The target is a TetR/AcrR family transcriptional regulator from Acetobacteraceae.

Target sequence: MTGATSSDAIISAFWRVLADRGWHGVTMRGIAAEAGIPLAELRRSFDGPQAILAAHGRTVDAAVLEGTVDDPSASARDRLFDVLMRRLDALQPDRAGVVRLMHDLPTAPLLALQLSTQMLPSMAWMLEAAGLDATGPSGLLRAKGLGTVWLAGLRAWEKDESADLSATMAALDRALDRADRIARMFGFAPREPAAASAGHTSPIETLDESGAAADPV

Starting nanobody, numbered sequentially along the chain: QWQLVESGGGLVQAGGSLRLSCTASGFLLSRYVTGWYRQTAGNEREWVAFILMLNTPEYADSVKGRFTISRDNAKNTVYLQMNSLKPEDTAVYYCAARNWNLRPDERRMKTYWGQGTPVTVSS

A model of the two together, with the target as the first chain:
């Protein structure tokens, strides 16, 4: 496909338009012009700006999953910190657009709803990236709890002007500590998937490795 | 045991180019914010360029457009291509790998340093 523009190029153009014009100024014509492609080509890839935003979210989650390195010696909390920091890093190339979007959310309730509904599946994928159980009603509660950590990290990241994201890391660590205490209090602390626990480790070893005791409900 | 080894420094005339390399052993650079600091005599080290865990580059304003950072994860090596060098770029350049230490008694940014490689830019 000569001259075909990848989804990544279209997503980048979307963020540049958003950074310049704000959410309310985003149009498919503007995105196509910024990407240097015909409007018809853009239509073949996406239904609208909301679809491009959703595709960006999936691309971000995929980048985190691709960069995942199993480390069975790391606690569940440490693995979640790494996963969420990599997710914030994945936003960094489009920072100007993402920060502008966050600023516009109070005046864009349908967008806020879309982002809220997309956050839970993404957090379930982040649990998967960390090698933690995301299944069933308990998995849903874990994803919701992780969502609160993500939002705290994202808020700190919005304000963090450093190149190394050190303030973001500090805030994420604190948010994980708070969320872990709450999750343990109410019985939905992170835990290893049952199949992985049963296959190769004793219950004692499982308790030693993750901080997600086979325990509390 | 971890180690960061720098190379590629030296003497160059203003307007010239150098390429610094830093190879890690004992850990994966992809798990760190990795990059370069520089230090002139009597001054604190200042950051020059970082590459984030997902290969996003960041540059200090004084080097934007002249310096390019990259990382080869297969070789566990980070590079700094320095073009259009100025006498003000004269410094000892240090490779650094940084991450948040999650150990309960050491919750802070922790930096692993290389030995430094001197760069001199003559006018």
């Amino acid at each position: 496909m000569t001259g075909a523009t990848s989804s990544d190029a279209i997503i980048s153009a979307f963020w540049r338009v958003l950074a310049d014009r704000g959410w309310h100024g985003v149009t498919m014509r503007g995105i196509a012009a910024e990407a240097g492609i015909p409007l018809a080509e853009l239509r073949r890839s996406f239904d609208g700006p909301q679809a491009i935003l959703a595709a960006h979210g999936r691309t971000v989650d995929a980048a985190v999953l691709e960069g995942t390195v199993d480390d069975p010696s790391a606690s569940a909390r440490d693995r979640l910190f790494d996963v969420l920091m990599r997710r914030l890093d994945a936003l960094q190339p489009d920072r100007a657009g993402v920060v502008r979007l966050m600023h516009d959310l109070p005046t864009a309730p349908l967008l806020a709803l879309q982002l809220s509904t997309q956050m839970l599946p993404s957090m379930a994928w982040m649990l998967e990236a960390a090698g933690l159980d995301a299944t069933g009603p308990s998995g849903l509660l874990r994803a919701k709890g992780l969502g609160t950590v993500w939002l705290a990290g994202l808020r700190a990241w919005e304000k963090d002007e450093s190149a190394d994201l050190s303030a973001t890391m500090a805030a994420l660590d604190r948010a994980l500590d708070r969320a872990d205490r709450i999750a343990r209090m109410f019985g939905f602390a992170p835990r290893e998937p049952a199949a992985a626990s049963a296959g190769h480790t004793s219950p004692i070893e499982t308790l030693d490795e993750s901080g997600a005791a086979a325990d509390p409900v | 045991q971890w180690q960061l080894v720098e190379s590629g420094g030296g003497l160059v005339q203003a307007g010239g180019s150098l390429r610094l390399s830093c190879t890690a052993s004992g850990f994966l650079l992809s798990r760190y914010v990795t990059g370069w600091y520089r230090q002139t005599a009597g001054n604190e080290r200042e950051w020059v360029a970082f590459i984030l865990m997902l290969n996003t580059p960041e540059y200090a304003d004084s080097v934007k457009g002249r310096f390019t950072i990259s990382r080869d994860n297969a070789k566990n090596t980070v590079y700094l291509q320095m073009n259009s060098l100025k006498p003000e770029d004269t410094a000892v350049y240090y490779c650094a790998a940084r991450n948040w230490n999650l150990r309960p008694d050491e919750r802070r940014m922790k930096t692993y340093w290389g030995q430094g490689t001197p760069v001199t830019v003559s006018s």

All structures and binding effects here are computed predictions, not measurements.

Q: The binder's Thr56, in CDR2, hydrogen-bonds to target Asp89. Its Trp100, in CDR3, lies against target Phe81, Met169 and Ala170 and hydrogen-bonds to Asp173. Is a candidate with T56Y and W100M predicted to bind better?

A: No, far worse. It cannot be placed reliably on the target, so neither substitution can be singled out.

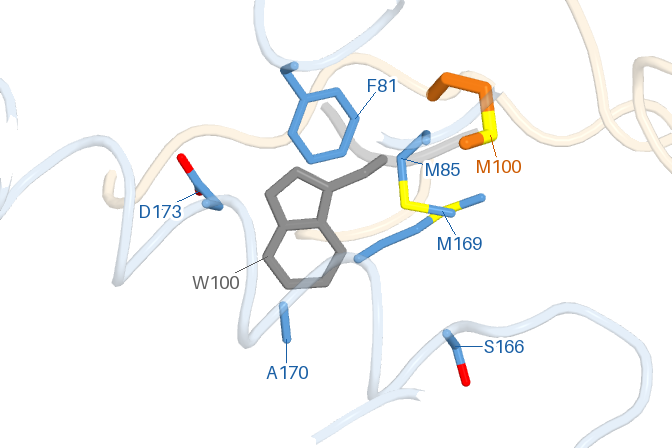
W100M, overlaid on the earlier pose, near Phe81, Met169 and Asp173, with the old side chain gray, the new one orange and target residues blue. Here and below, any dashes link polar atoms that lie close in one sampled model; the description keeps to bonds found in a majority of the models.

Q: The binder's Arg107, in CDR3, forms a salt bridge with target Asp173, Trp100's hydrogen-bond partner. Would W100N with R107A make the complex more or less stable?

A: Much less stable, by prediction, with no trustworthy binding position. Losing the aromatic ring at 100 is a plausible contributor.

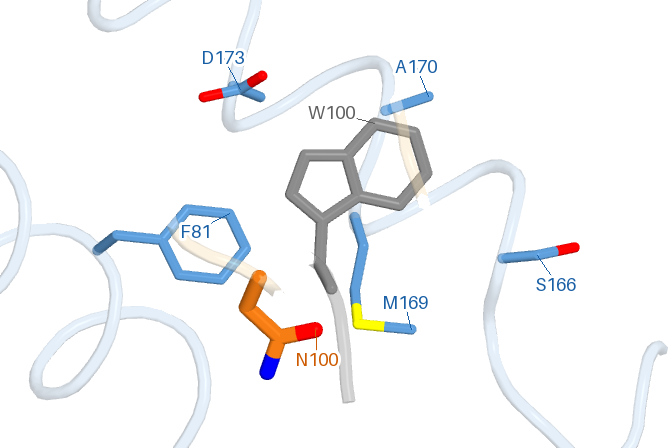
W100N beside target Phe81, Met169 and Asp173.

Q: The binder's Leu52, in CDR2, touches target Asp89 and Gln92, and its Leu102, in CDR3, meets Asp78, Phe81 and Asp173. Do L52R and L102Y help or harm?

A: They harm predicted binding. Arg52 pairs with Asp89, but the binder shifts, Thr56 loses its hydrogen bond there, and Tyr102 misses Asp173. The larger side chains may fit poorly.

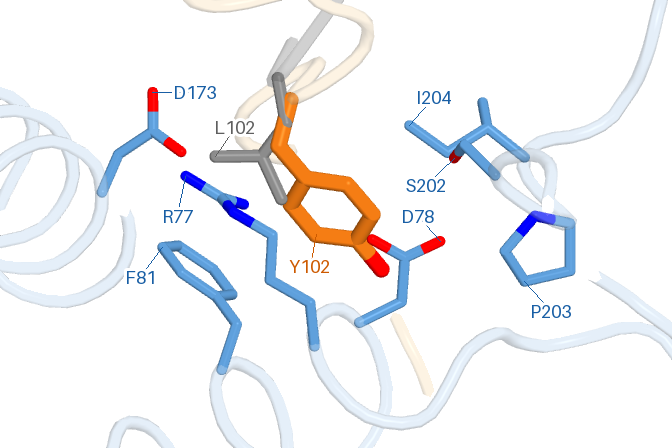
L102Y near target Asp78, Phe81 and Asp173, with the old binder overlaid on the new pose.

Q: The binder's Phe50, in CDR2, rests on target Ala163 and Asp164, while its Arg107 pairs with Asp173. Which way, if any, would F50Y with R107N move binding?

A: Sharply downward, as modelled. Tyr50 keeps the same neighbours in a shifted pose, and Asn107 only grazes Asp173. The added hydroxyl or the lost salt bridge could contribute, but their effects are not separated.

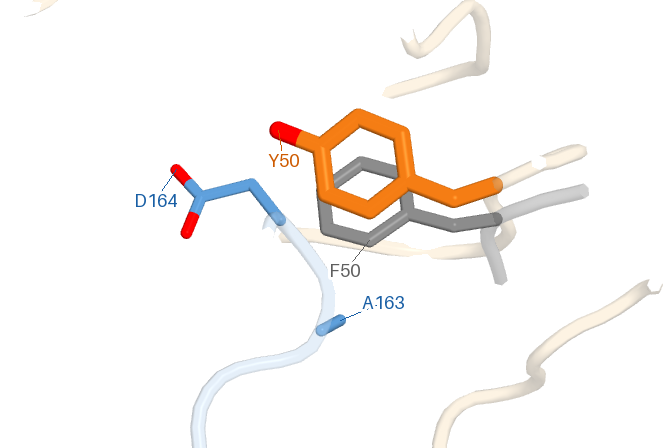
F50Y beside target Ala163 and Asp164.

Q: The binder's Arg31, in CDR1, and Arg107 form salt bridges with target Asp71 and Asp173, respectively. Is R31Y with R107Y predicted to make a better binder?

A: No, a far worse one, with no dependable pose. Removing both positive charges may suit this acidic surface poorly. The starting sequence remains the working design.

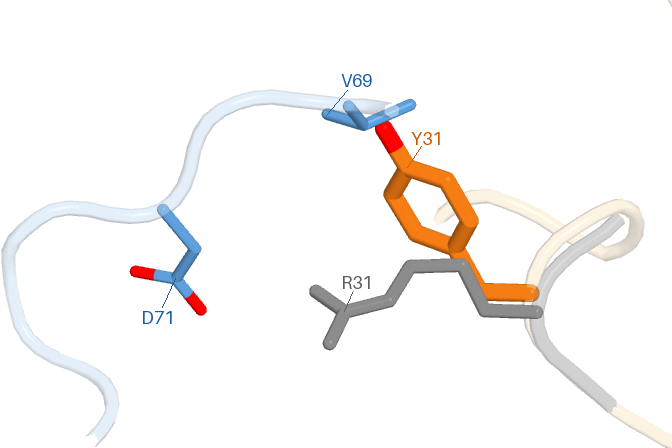
R31Y near target Val69 and Asp71, overlaid on the earlier pose.

Q: The binder's Met53, in CDR2, touches target Arg86, and its Arg98, in CDR3, pairs with Asp164. With M53F and R98K, would the complex be more or less stable?

A: More stable in the prediction, and both enter the working design. Phe53 reaches target Met85 and Met169, Lys98 keeps the salt bridge, and a shift lets binder Arg31 also pair with Asp82. An aromatic ring probably suits the nonpolar methionines, though either substitution could be responsible.

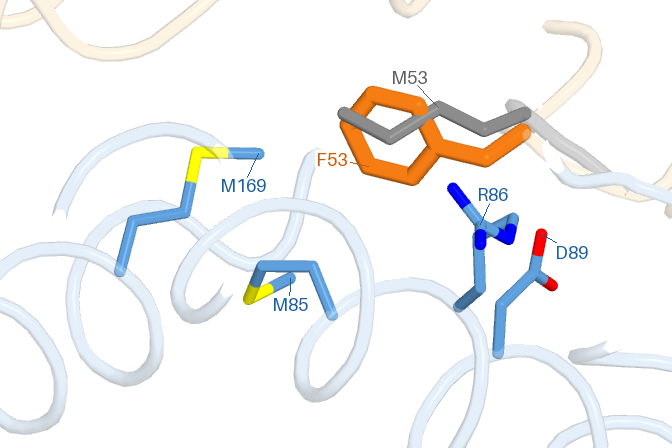
M53F among target Met85, Arg86, Asp89 and Met169, with the old binder overlaid on the new pose.

Q: In the binder's CDR3, Asn99 only brushes target Phe81, Asp82 and Met169, and Arg108 has no lasting contact. Do N99R and R108G help or harm?

A: They help predicted binding, and both are carried forward. In an adjusted pose, Arg99 lies against Phe81 and forms salt bridges with target Asp78 and Asp82. That charge match is the likeliest explanation, although Gly108, still without a steady partner, might affect the loop's shape.

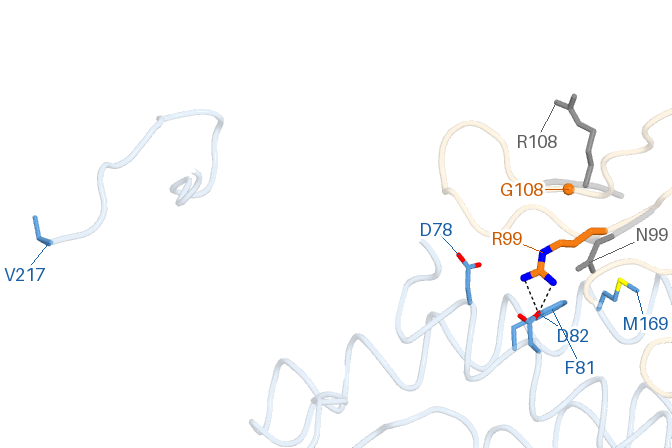
N99R and R108G with target Asp78, Phe81 and Asp82.

Q: The binder's Arg31 now pairs with target Asp71 and Asp82, and its Arg99 with Asp78 and Asp82. In what direction would R31Y with R99I move binding?

A: Steeply downward, by prediction. Tyr31 touches target Val69, and Ile99 finds no steady partner. Neutral side chains cannot replace the salt bridges, which suggests this acidic patch needs positive charge.

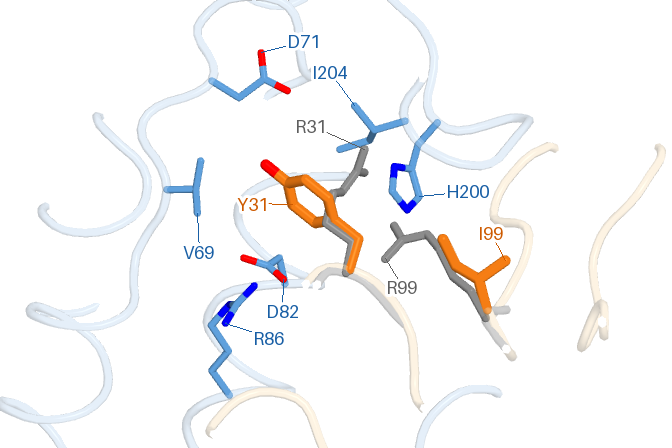
R31Y and R99I with target Val69, Asp71 and Asp82, the old binder overlaid on the new pose.

Q: The binder's Arg107 pairs with target Asp173 but also sits near the target's positive Arg77. Is the R107P candidate predicted to bind better?

A: No, comparably, so Arg107 stays. Proline hardly reaches Asp173, and relief from repulsion may offset the lost salt bridge. The earlier losses involving position 107 may therefore owe much to the accompanying substitutions.

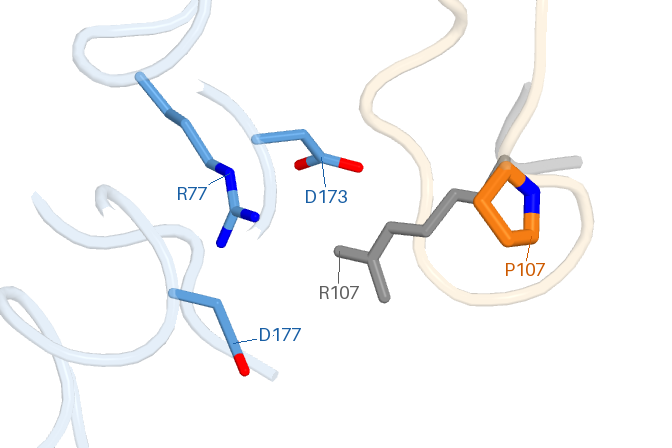
R107P near target Arg77, Asp173 and Asp177.

Q: The binder's Lys98 pairs with target Asp164, and its Trp100 covers Phe81, Met169, Ala170 and Asp173. Would K98N with W100N leave the complex more or less stable?

A: Less stable, as computed. Asn98 loses the salt bridge, while Asn100 still hydrogen-bonds to Asp173 but gives up Ala170. Lost charge, reduced nonpolar surface or both could explain it.

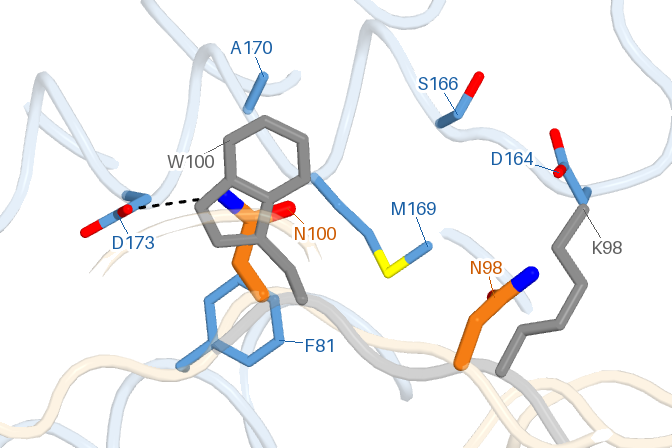
K98N and W100N with target Phe81, Asp164, Met169 and Asp173.

Q: The binder's Leu54, in CDR2, nestles against target Ala63, Arg86, Asp89 and Ala90. Does L54E help or harm?

A: It greatly harms predicted binding, despite a new salt bridge to Arg86. The Ala63 contact disappears, and binder Arg99 leaves target Phe81. A carboxylate is probably costly here, partly shielded from water and next to the negative Asp89.

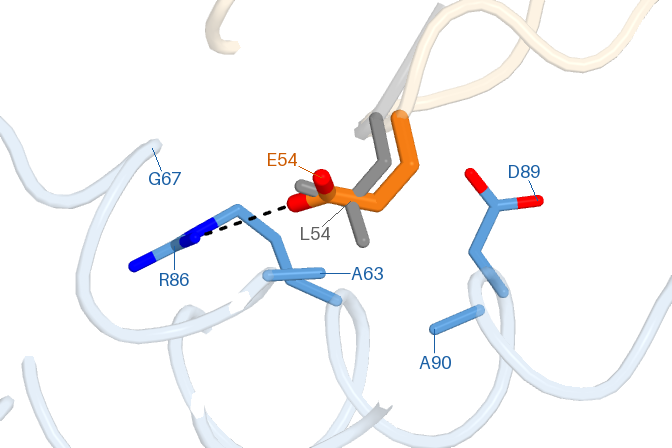
L54E among target Ala63, Arg86, Asp89 and Ala90.

Q: The binder's Leu52 leans on target Asp89 and Gln92. Which way, if any, would L52G move binding?

A: Upward in the prediction, and it joins the working design. Glycine scarcely touches Asp89, but the binder resettles: the backbones of its Asn55 and Thr56 gain hydrogen bonds to Asp89, and its Leu54 reaches target Val64. Removing the side chain seems to let CDR2 fit more closely.

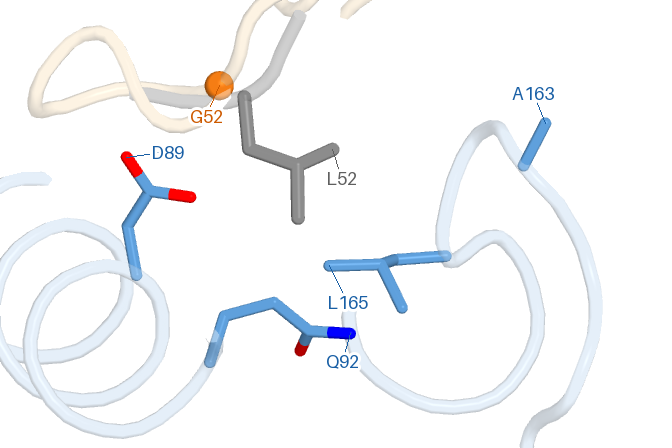
L52G near target Asp89 and Gln92.

Q: The binder's Trp100 spans target Phe81, Met169 and Ala170 and donates a hydrogen bond to Asp173. Is W100F predicted to give a better binder?

A: No, a comparable one, so Trp100 is kept. Phenylalanine covers the same residues without the hydrogen bond, and binder Val33 gains contact with target Asp164 and Met169. The ring appears to matter more than the bond.

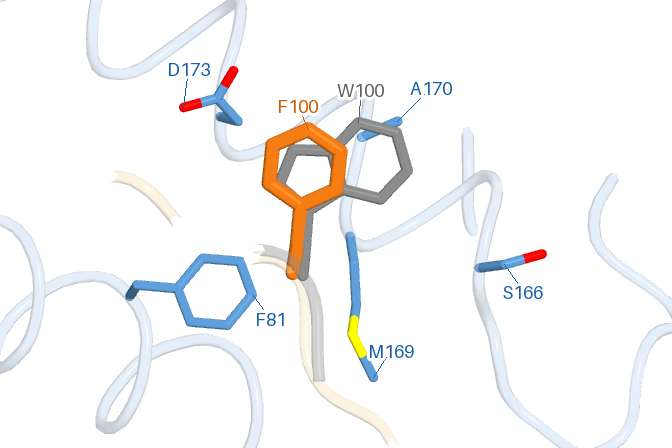
W100F against target Phe81, Met169, Ala170 and Asp173.

Q: The binder's Ser30, in CDR1, just skims target Val69. Would S30L make the complex more or less stable?

A: About equally stable, as modelled, and it is not adopted. Leucine does settle against Val69, but this contact with a target loop may be too peripheral to matter.

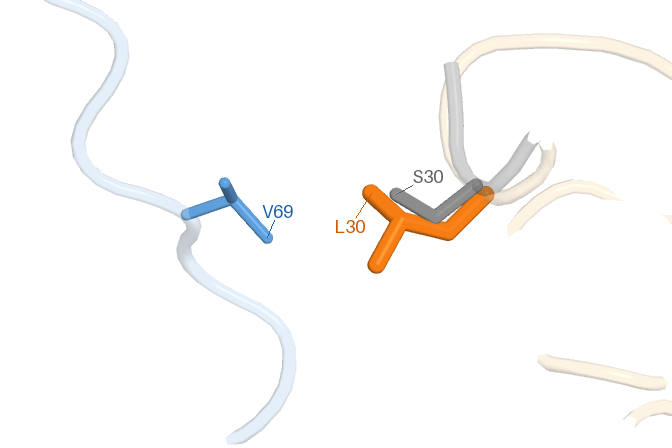
S30L beside target Val69.

Q: In the binder's CDR2, Leu54 touches target Ala63, Val64, Arg86, Asp89 and Ala90, and Glu58 hydrogen-bonds to Gln92. Do L54A and E58T help or harm?

A: Neither, by prediction, so the working design stands. Ala54 lets go of Ala63 and Val64 but keeps its backbone bond to Asp89, while Thr58 loses the Gln92 bond. Glutamate's trouble at 54 thus looks more like charge than the loss of leucine's bulk.

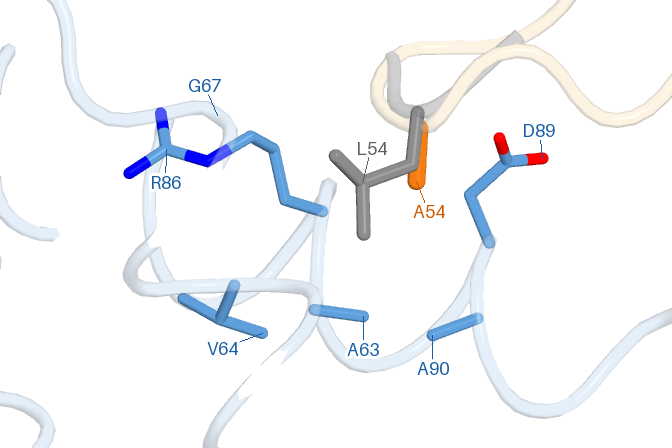
L54A with target Ala63, Val64, Arg86, Asp89 and Ala90.

Q: The binder's Trp100 sits on target Phe81, Met169, Ala170 and Asp173, and its Asn101 only grazes Asp173. In what direction would W100F with N101S move binding?

A: Predicted binding stays put, and neither is retained. Phe100 again preserves the packing, and Ser101 has no lasting contact, suggesting that side chain contributes little.

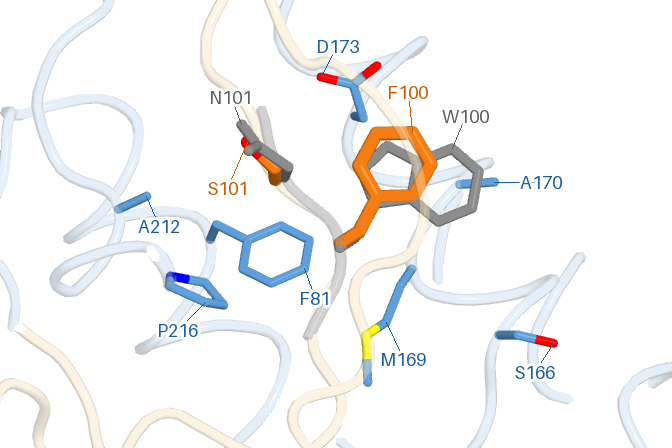
W100F and N101S with target Phe81, Met169, Ala170 and Asp173.

Q: Which design comes out best overall?

A: The one carrying L52G, M53F, R98K, N99R and R108G, which is predicted to bind far better than the start.

Its sequence: QWQLVESGGGLVQAGGSLRLSCTASGFLLSRYVTGWYRQTAGNEREWVAFIGFLNTPEYADSVKGRFTISRDNAKNTVYLQMNSLKPEDTAVYYCAAKRWNLRPDERGMKTYWGQGTPVTVSS

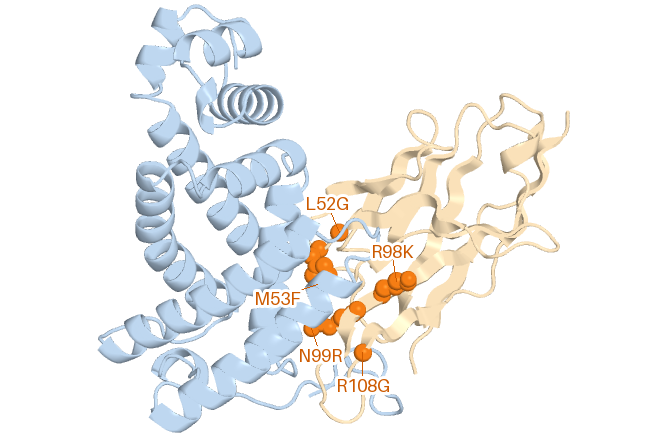
The whole final complex, with the target pale blue, the binder pale orange and side chains that differ from the start as orange spheres.

Q: What does this target want from a binder?

A: The predictions favor positive side chains facing its aspartates: binder Arg31 and Arg99 at the patch formed by Asp71, Asp78 and Asp82, and Lys98 at Asp164. They also favor aromatic rings on its nonpolar helical surface, with tryptophan or phenylalanine at binder position 100 over target Phe81 and Met169, and binder Phe53 against Met85 and Met169. Several of these preferences rest on paired substitutions.

Around target Asp89, they favor glycine at binder position 52, which appears to let the CDR2 backbone hydrogen-bond, and a nonpolar residue such as leucine or alanine at 54. Binder positions 30, 58, 101 and 107 tolerate at least some change. The predictions argue against a negative charge at 54, stripping the charges from 31 and 99 together and, less certainly, bulk at 52 or a nonaromatic residue at 100.